Shaping a minibinder against the ribonuclease VapC

The target, VapC from Alphaproteobacteria: MRFVVDASVAVSWCMQDEASAIADRAFDLSRIATAIVPAHWWFETRNALLVAVRRKRLELPRLESFLLQLNLVAIEIAPIPDDRSLITLAQRHRLTFYDAAYLELAQRERIELATLDKALARAAKSEDVALIA

The starting binder, 85 residues long: MEYDFLLRYALRDPQNVLILRVSIEAKRNGVSDIDEILEKAISEGLDTSNPHAMNFFYKLHEFLKAVDFTEEELDLFLEKARAAQ

Co-folded model of the target and the binder:
Amino acid sequence: MRFVVDASVAVSWCMQDEASAIADRAFDLSRIATAIVPAHWWFETRNALLVAVRRKRLELPRLESFLLQLNLVAIEIAPIPDDRSLITLAQRHRLTFYDAAYLELAQRERIELATLDKALARAAKSEDVALIA
Amino acid sequence: MEYDFLLRYALRDPQNVLILRVSIEAKRNGVSDIDEILEKAISEGLDTSNPHAMNFFYKLHEFLKAVDFTEEELDLFLEKARAAQ
């Protein structure tokens, strides 16, 4: 079993300063399913956490410990998307290519998407991509 | 707690509980040979046909090599794993 996870969910696993049923469900699923991500997820997640440290929402030792522990999750980096599909989704839903890549991957693989990003969630619903809820 | 992610990930899955206990016991006993640790886990019920349990086994082995744990941290991991059995 496989699902797409975006950076917002992974950041929520670290921050724990906001309760999220979606992030908790995705965490539970990660024990029995493979999380599938586009290549930029690695940088996006790490950059978001670094920004949180710089804004004093997160301590640096916690960032370091979290990244070591995140390696316990079965995470698979997906092949890059087809340009036509990516452009179509991005233009249709007024998404960046970074966000459209999550939607394209879930659509290509016919699997659920876990996201806390409301614009991405709306786009997924419009494309009949199932959301982790 | 600094290792709350590991504990949340492991403690609600019986295969992961077994893996955590066996791996920490091996570390306490100075056993670093991954094949020896795997044989022990199999003898105690690790299902090698479960790809997620096997992923956790190998990833935990690497995690335990990467961090210098205090004896208190290892005690906590064992206490939690044994309580969850």

The site is mostly helical. On the target, one stretch runs from F27 through R31 to T34, and another from R62 through Q69 and L72 to A74. The binder meets them with its opening residues, its first helix and its fourth helix. Every structure and outcome here comes from computation, and none has been checked at the bench.

We begin with K59A, in the binder's fourth helix, which is predicted to strengthen binding. The lysine lies against the target's L72, and the alanine keeps that contact. A long, charged side chain is probably more than this greasy spot needs. We carry A59 forward.

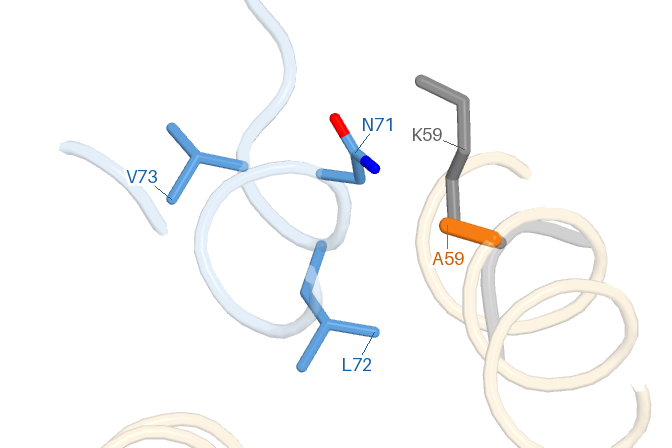
K59A beside target N71, L72 and V73, with the old side chain gray, the new one orange and the target's residues blue. Throughout, dashed lines are the polar contacts of just the one model drawn; the text goes by what most predictions agree on, which may be fewer bonds.

One turn away, N55H is predicted to bind more tightly. The asparagine hydrogen-bonds to the backbone of target L72 and touches A74. Histidine instead bonds to the backbone of N71 and V73, and rests against both V73 and A74. A ring that is both flat and polar seems well matched to this exposed backbone, and H55 joins the best design so far.

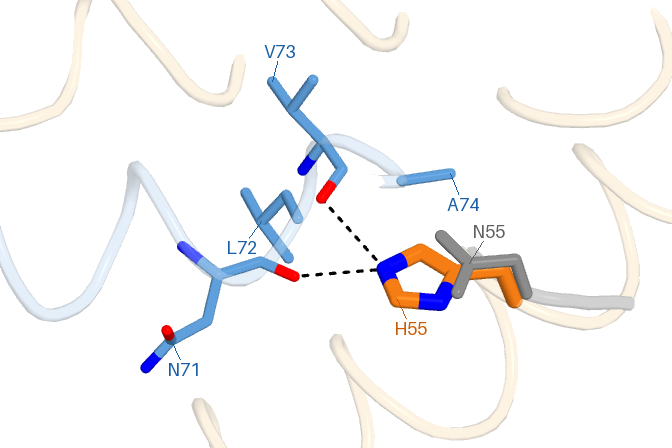
N55H with target residues N71 to A74.

Next come E2K and A59V together, and the pair is predicted to weaken binding sharply. Binder position 2, in the opening loop, still makes backbone hydrogen bonds, to target S65 and Q69 where it had R62 and Q69. Valine at 59 reaches N71 as well as L72, and binder H52 loses its bonds to T34. Charge reversal or crowding could be responsible; this variant cannot separate them.

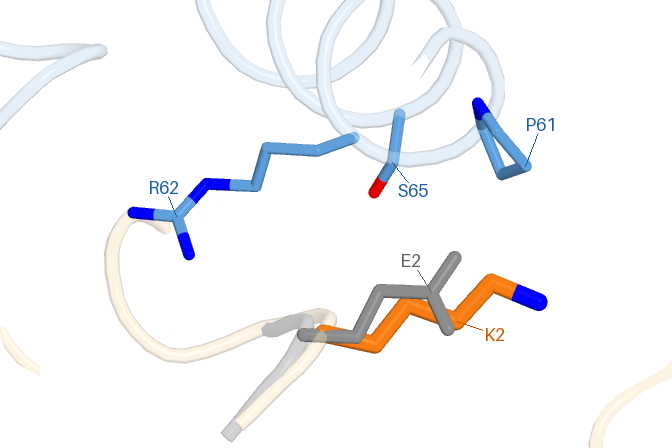
E2K near target P61, R62 and S65.

With R28K and H52V, the binder is predicted to bind more tightly. Position 28, in its second helix, has no lasting contact with the target either way. At 52, in the fourth helix, valine gives up histidine's hydrogen bonds to target A33 and T34 but still nestles against R31, I32 and A33. Compact nonpolar packing may be enough here, though neither replacement is tested alone. Both stay in the best design so far.

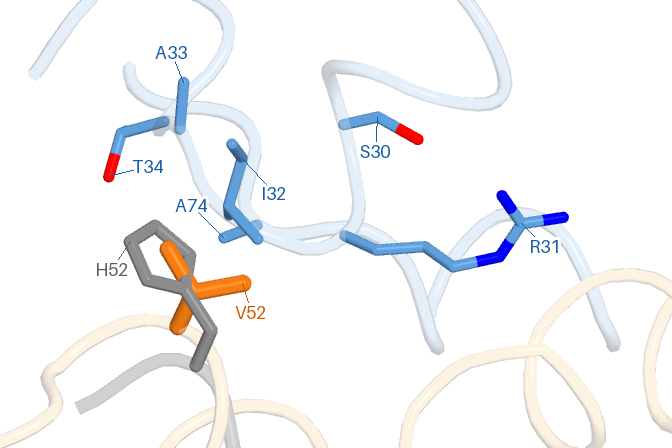
H52V among target residues S30 to T34 and A74.

Combining E2D with H55D is predicted to weaken binding greatly. The shorter acid at 2 keeps glutamate's salt bridge to target R62 and its backbone bonds. Aspartate at 55 loses the bonds to N71 and V73 and touches only A74. That makes 55 the likelier culprit, since a carboxylate cannot donate hydrogen bonds to backbone carbonyls.

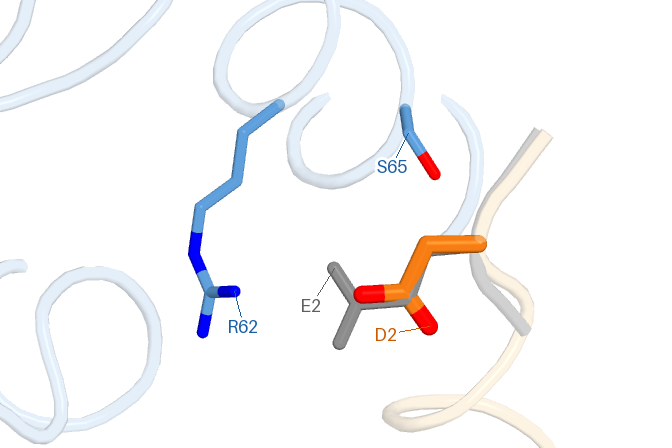
E2D next to target R62 and S65.

H55F, on its own, is predicted to bind more weakly. Phenylalanine covers target L72, V73 and A74, but has no ring nitrogens to make histidine's hydrogen bonds. Shape alone apparently does not replace them.

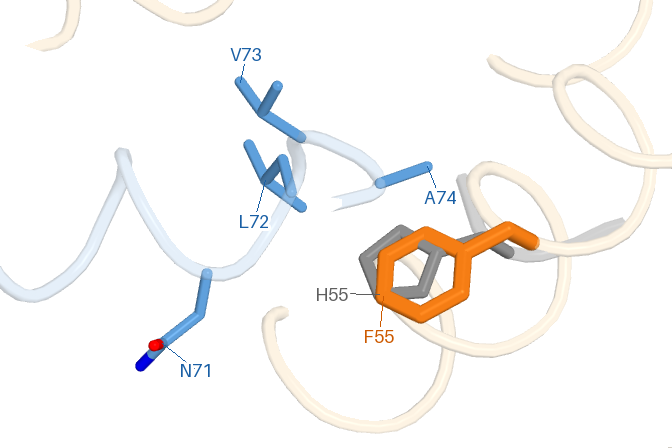
H55F alongside target residues N71 to A74.

The variant with A59I and F63Y is predicted to bind far more weakly. Tyrosine, farther along the fourth helix, contacts target L68 and Q69 just as phenylalanine does. Isoleucine spreads from L72 onto N71, as valine did, while binder L60 loses L72. A branched side chain at 59 may crowd the helix off its seat, although the new hydroxyl at 63 could contribute.

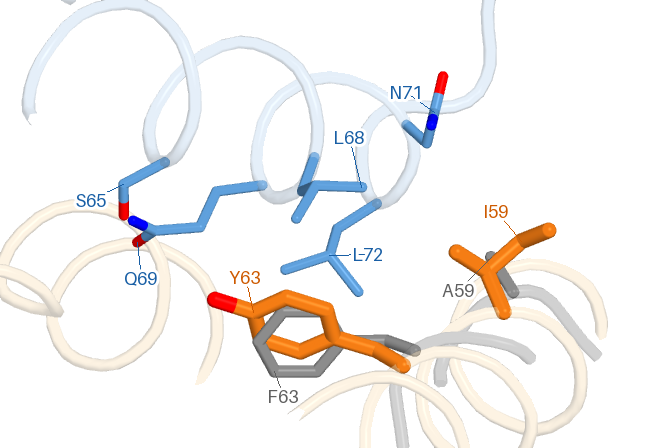
A59I and F63Y facing target S65, L68, Q69, N71 and L72.

Moving to the binder's front end, Y3T with Y9D is predicted to weaken binding severely, and the model finds no reliable placement for this variant. Y3 only grazes target Q69. Y9, in the first helix, lies across F27, S30, R31 and V73 and hydrogen-bonds to the backbone of S30. Trading that broad ring for a small acid is the more plausible cause, but the two changes come together.

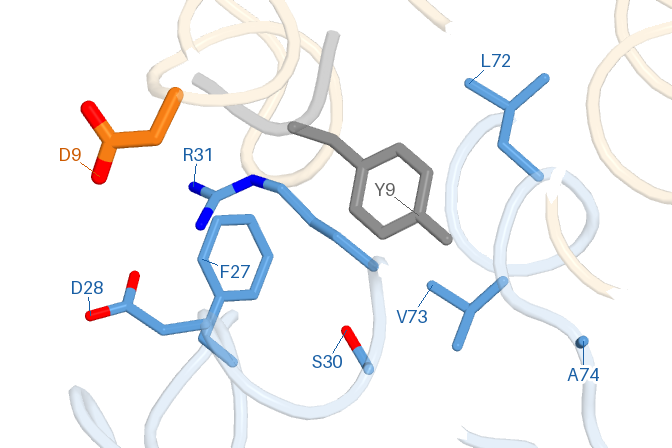
Y9D, laid onto the earlier design's pose, near target F27, S30, R31 and V73.

V52H paired with H55L is also predicted to bind much more weakly. The restored histidine at 52 touches the same target residues as valine and adds a bond to the backbone of I32. Leucine at 55 keeps only A74, with no hydrogen bonds. The new bond at 52 seems not to make up for what is lost at 55, though the blame may be shared.

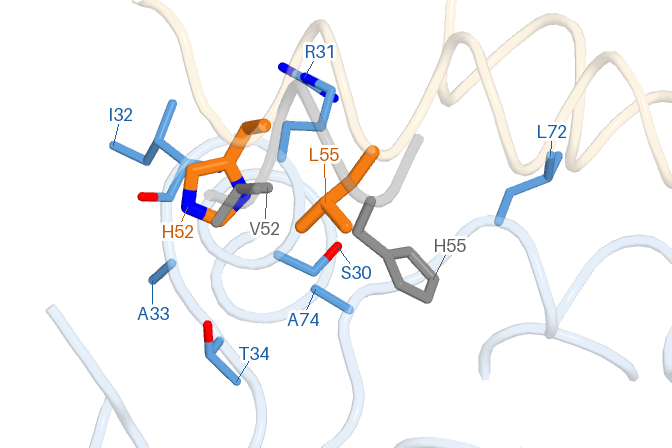
V52H and H55L with target residues S30 to T34, L72 and A74.

Now take R8F with F56G, which is predicted to weaken binding substantially. In the first helix, phenylalanine keeps arginine's contact with target F27, but the backbone bond to R31 disappears. In the fourth, glycine hardly reaches L72, which F56 had covered. Glycine also tends to destabilize helices, so 56 is a reasonable suspect, without being isolated.

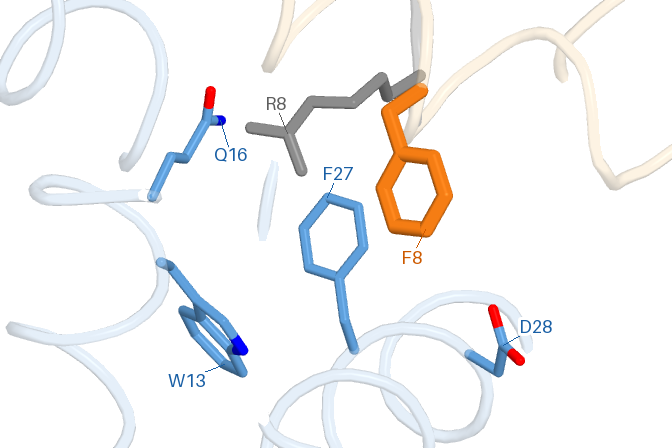
R8F near target W13, Q16, F27 and D28.

F63H leaves predicted binding about the same. Histidine retains the contacts with target L68 and Q69 and adds L72, while binder L60 loses its touch on L72. This position appears to accept a more polar ring, but with nothing gained, we keep F63.

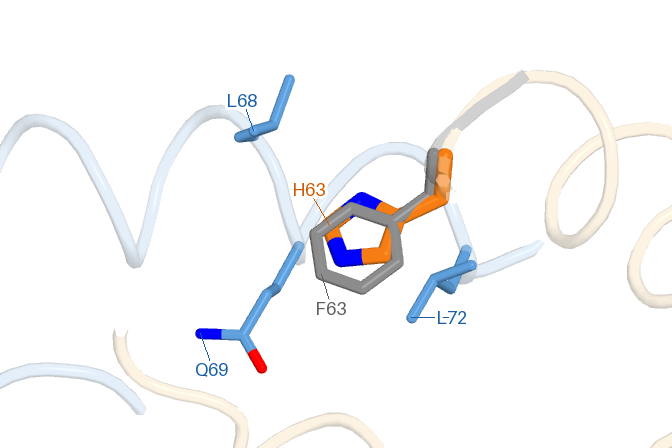
F63H against target L68, Q69 and L72.

Together, E2W and F5A are predicted to weaken binding drastically, leaving no trustworthy bound arrangement. Before the change, E2 pairs with target R62, and F5, in the first helix, sits among F27, F66, Q69, L70 and V73. Alanine could fill little of that largely hydrophobic pocket, which probably explains much of the loss, though the bulky tryptophan may add to it.

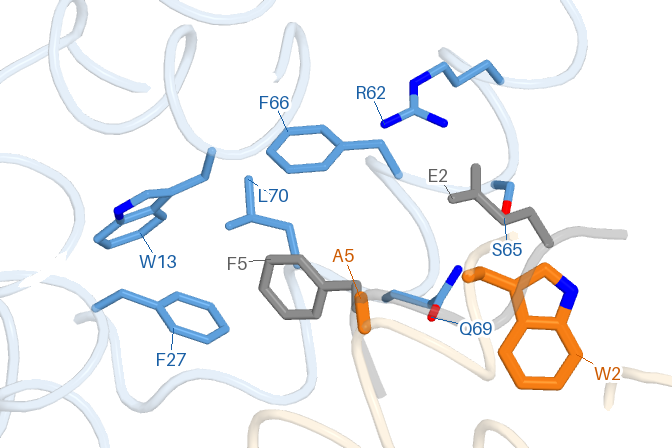
E2W and F5A, laid onto the earlier design's pose, with target F27, R62, S65, F66, Q69 and L70.

The single replacement H55I is predicted to bind far more weakly. Like aspartate and leucine, isoleucine touches only target A74 and makes neither of histidine's backbone bonds. Phenylalanine lacks those bonds too but covers more surface, which may be why its penalty is milder.

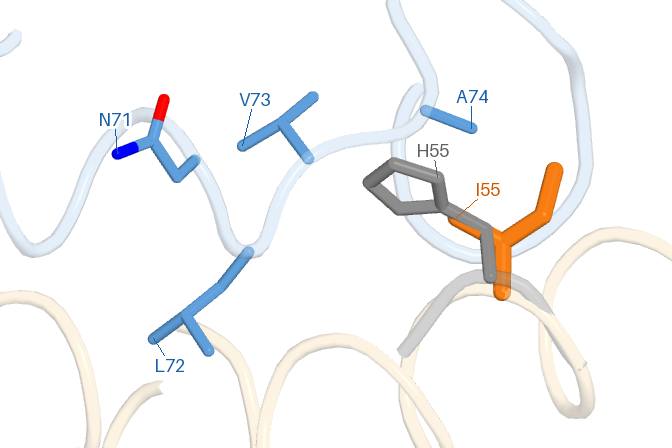
H55I beside target residues N71 to A74.

E2K, this time alone, makes no appreciable difference to predicted binding. The salt bridge to target R62 goes, while the backbone bonds to S65 and Q69 remain, so the charge seems dispensable. This points toward A59V as the trouble in the earlier pair, although the binder has since changed at 28 and 52. E2 stays.

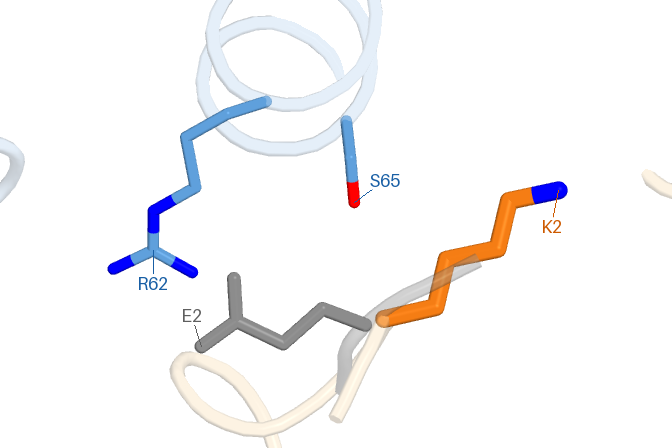
E2K with target R62 and S65.

In the first helix, L6S is predicted to weaken binding a great deal. Serine keeps the backbone bond to target Q69 and adds a side-chain bond to it, but gives up leucine's contact with L72. Binder F5 also slips off L70. The extra hydrogen bond appears to be poor payment for the lost hydrophobic packing.

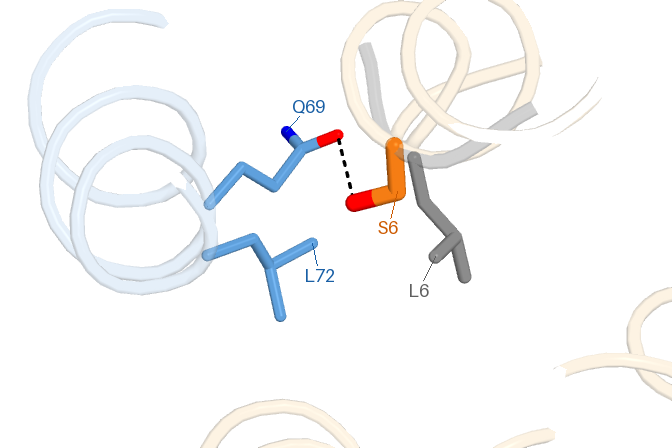
L6S near target Q69 and L72.

With D13T, in the loop after the first helix, predicted binding is essentially unchanged. Aspartate rests against target R31, whereas threonine only brushes it. That contact seems to matter little, and we keep D13.

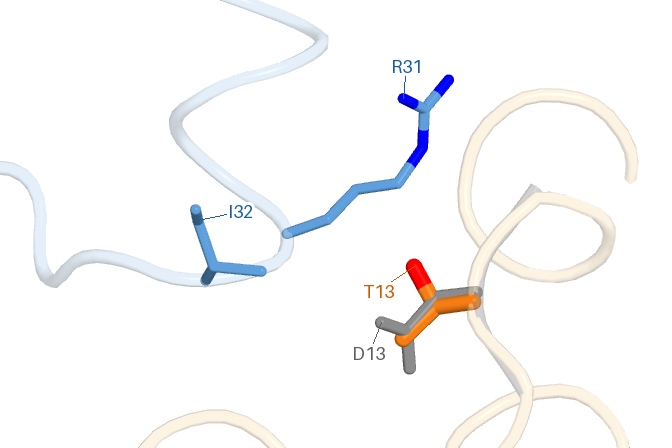
D13T next to target R31 and I32.

The best design overall carries R28K, H52V, N55H and K59A, and is predicted to bind much more tightly than the starting one.

Its sequence: MEYDFLLRYALRDPQNVLILRVSIEAKKNGVSDIDEILEKAISEGLDTSNPVAMHFFYALHEFLKAVDFTEEELDLFLEKARAAQ

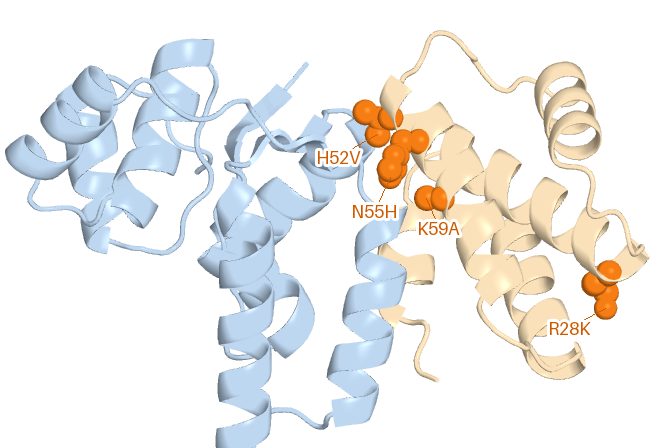
The final complex, with the target pale blue, the binder pale orange and the side chains that differ from the start as orange spheres.

So what does this target want? The predictions favor a hydrophobic core, with leucine at binder position 6 against target L72. They also support keeping F5 in the pocket by F27 and F66, Y9 across S30 and R31, and F56 on L72, although those three are only changed in pairs. At 55 they favor histidine, which both packs and hydrogen-bonds to the target's backbone at N71 and V73. At 59 they favor a small alanine, and at 52 a compact valine, which arrives together with K28.

There is some freedom at the edges, where K2, T13 and H63 are each tolerated. The things to avoid, on these predictions, are a purely nonpolar or acidic residue at 55, probably a branched one at 59, and shrinking the large side chains of the core, even in exchange for a new hydrogen bond.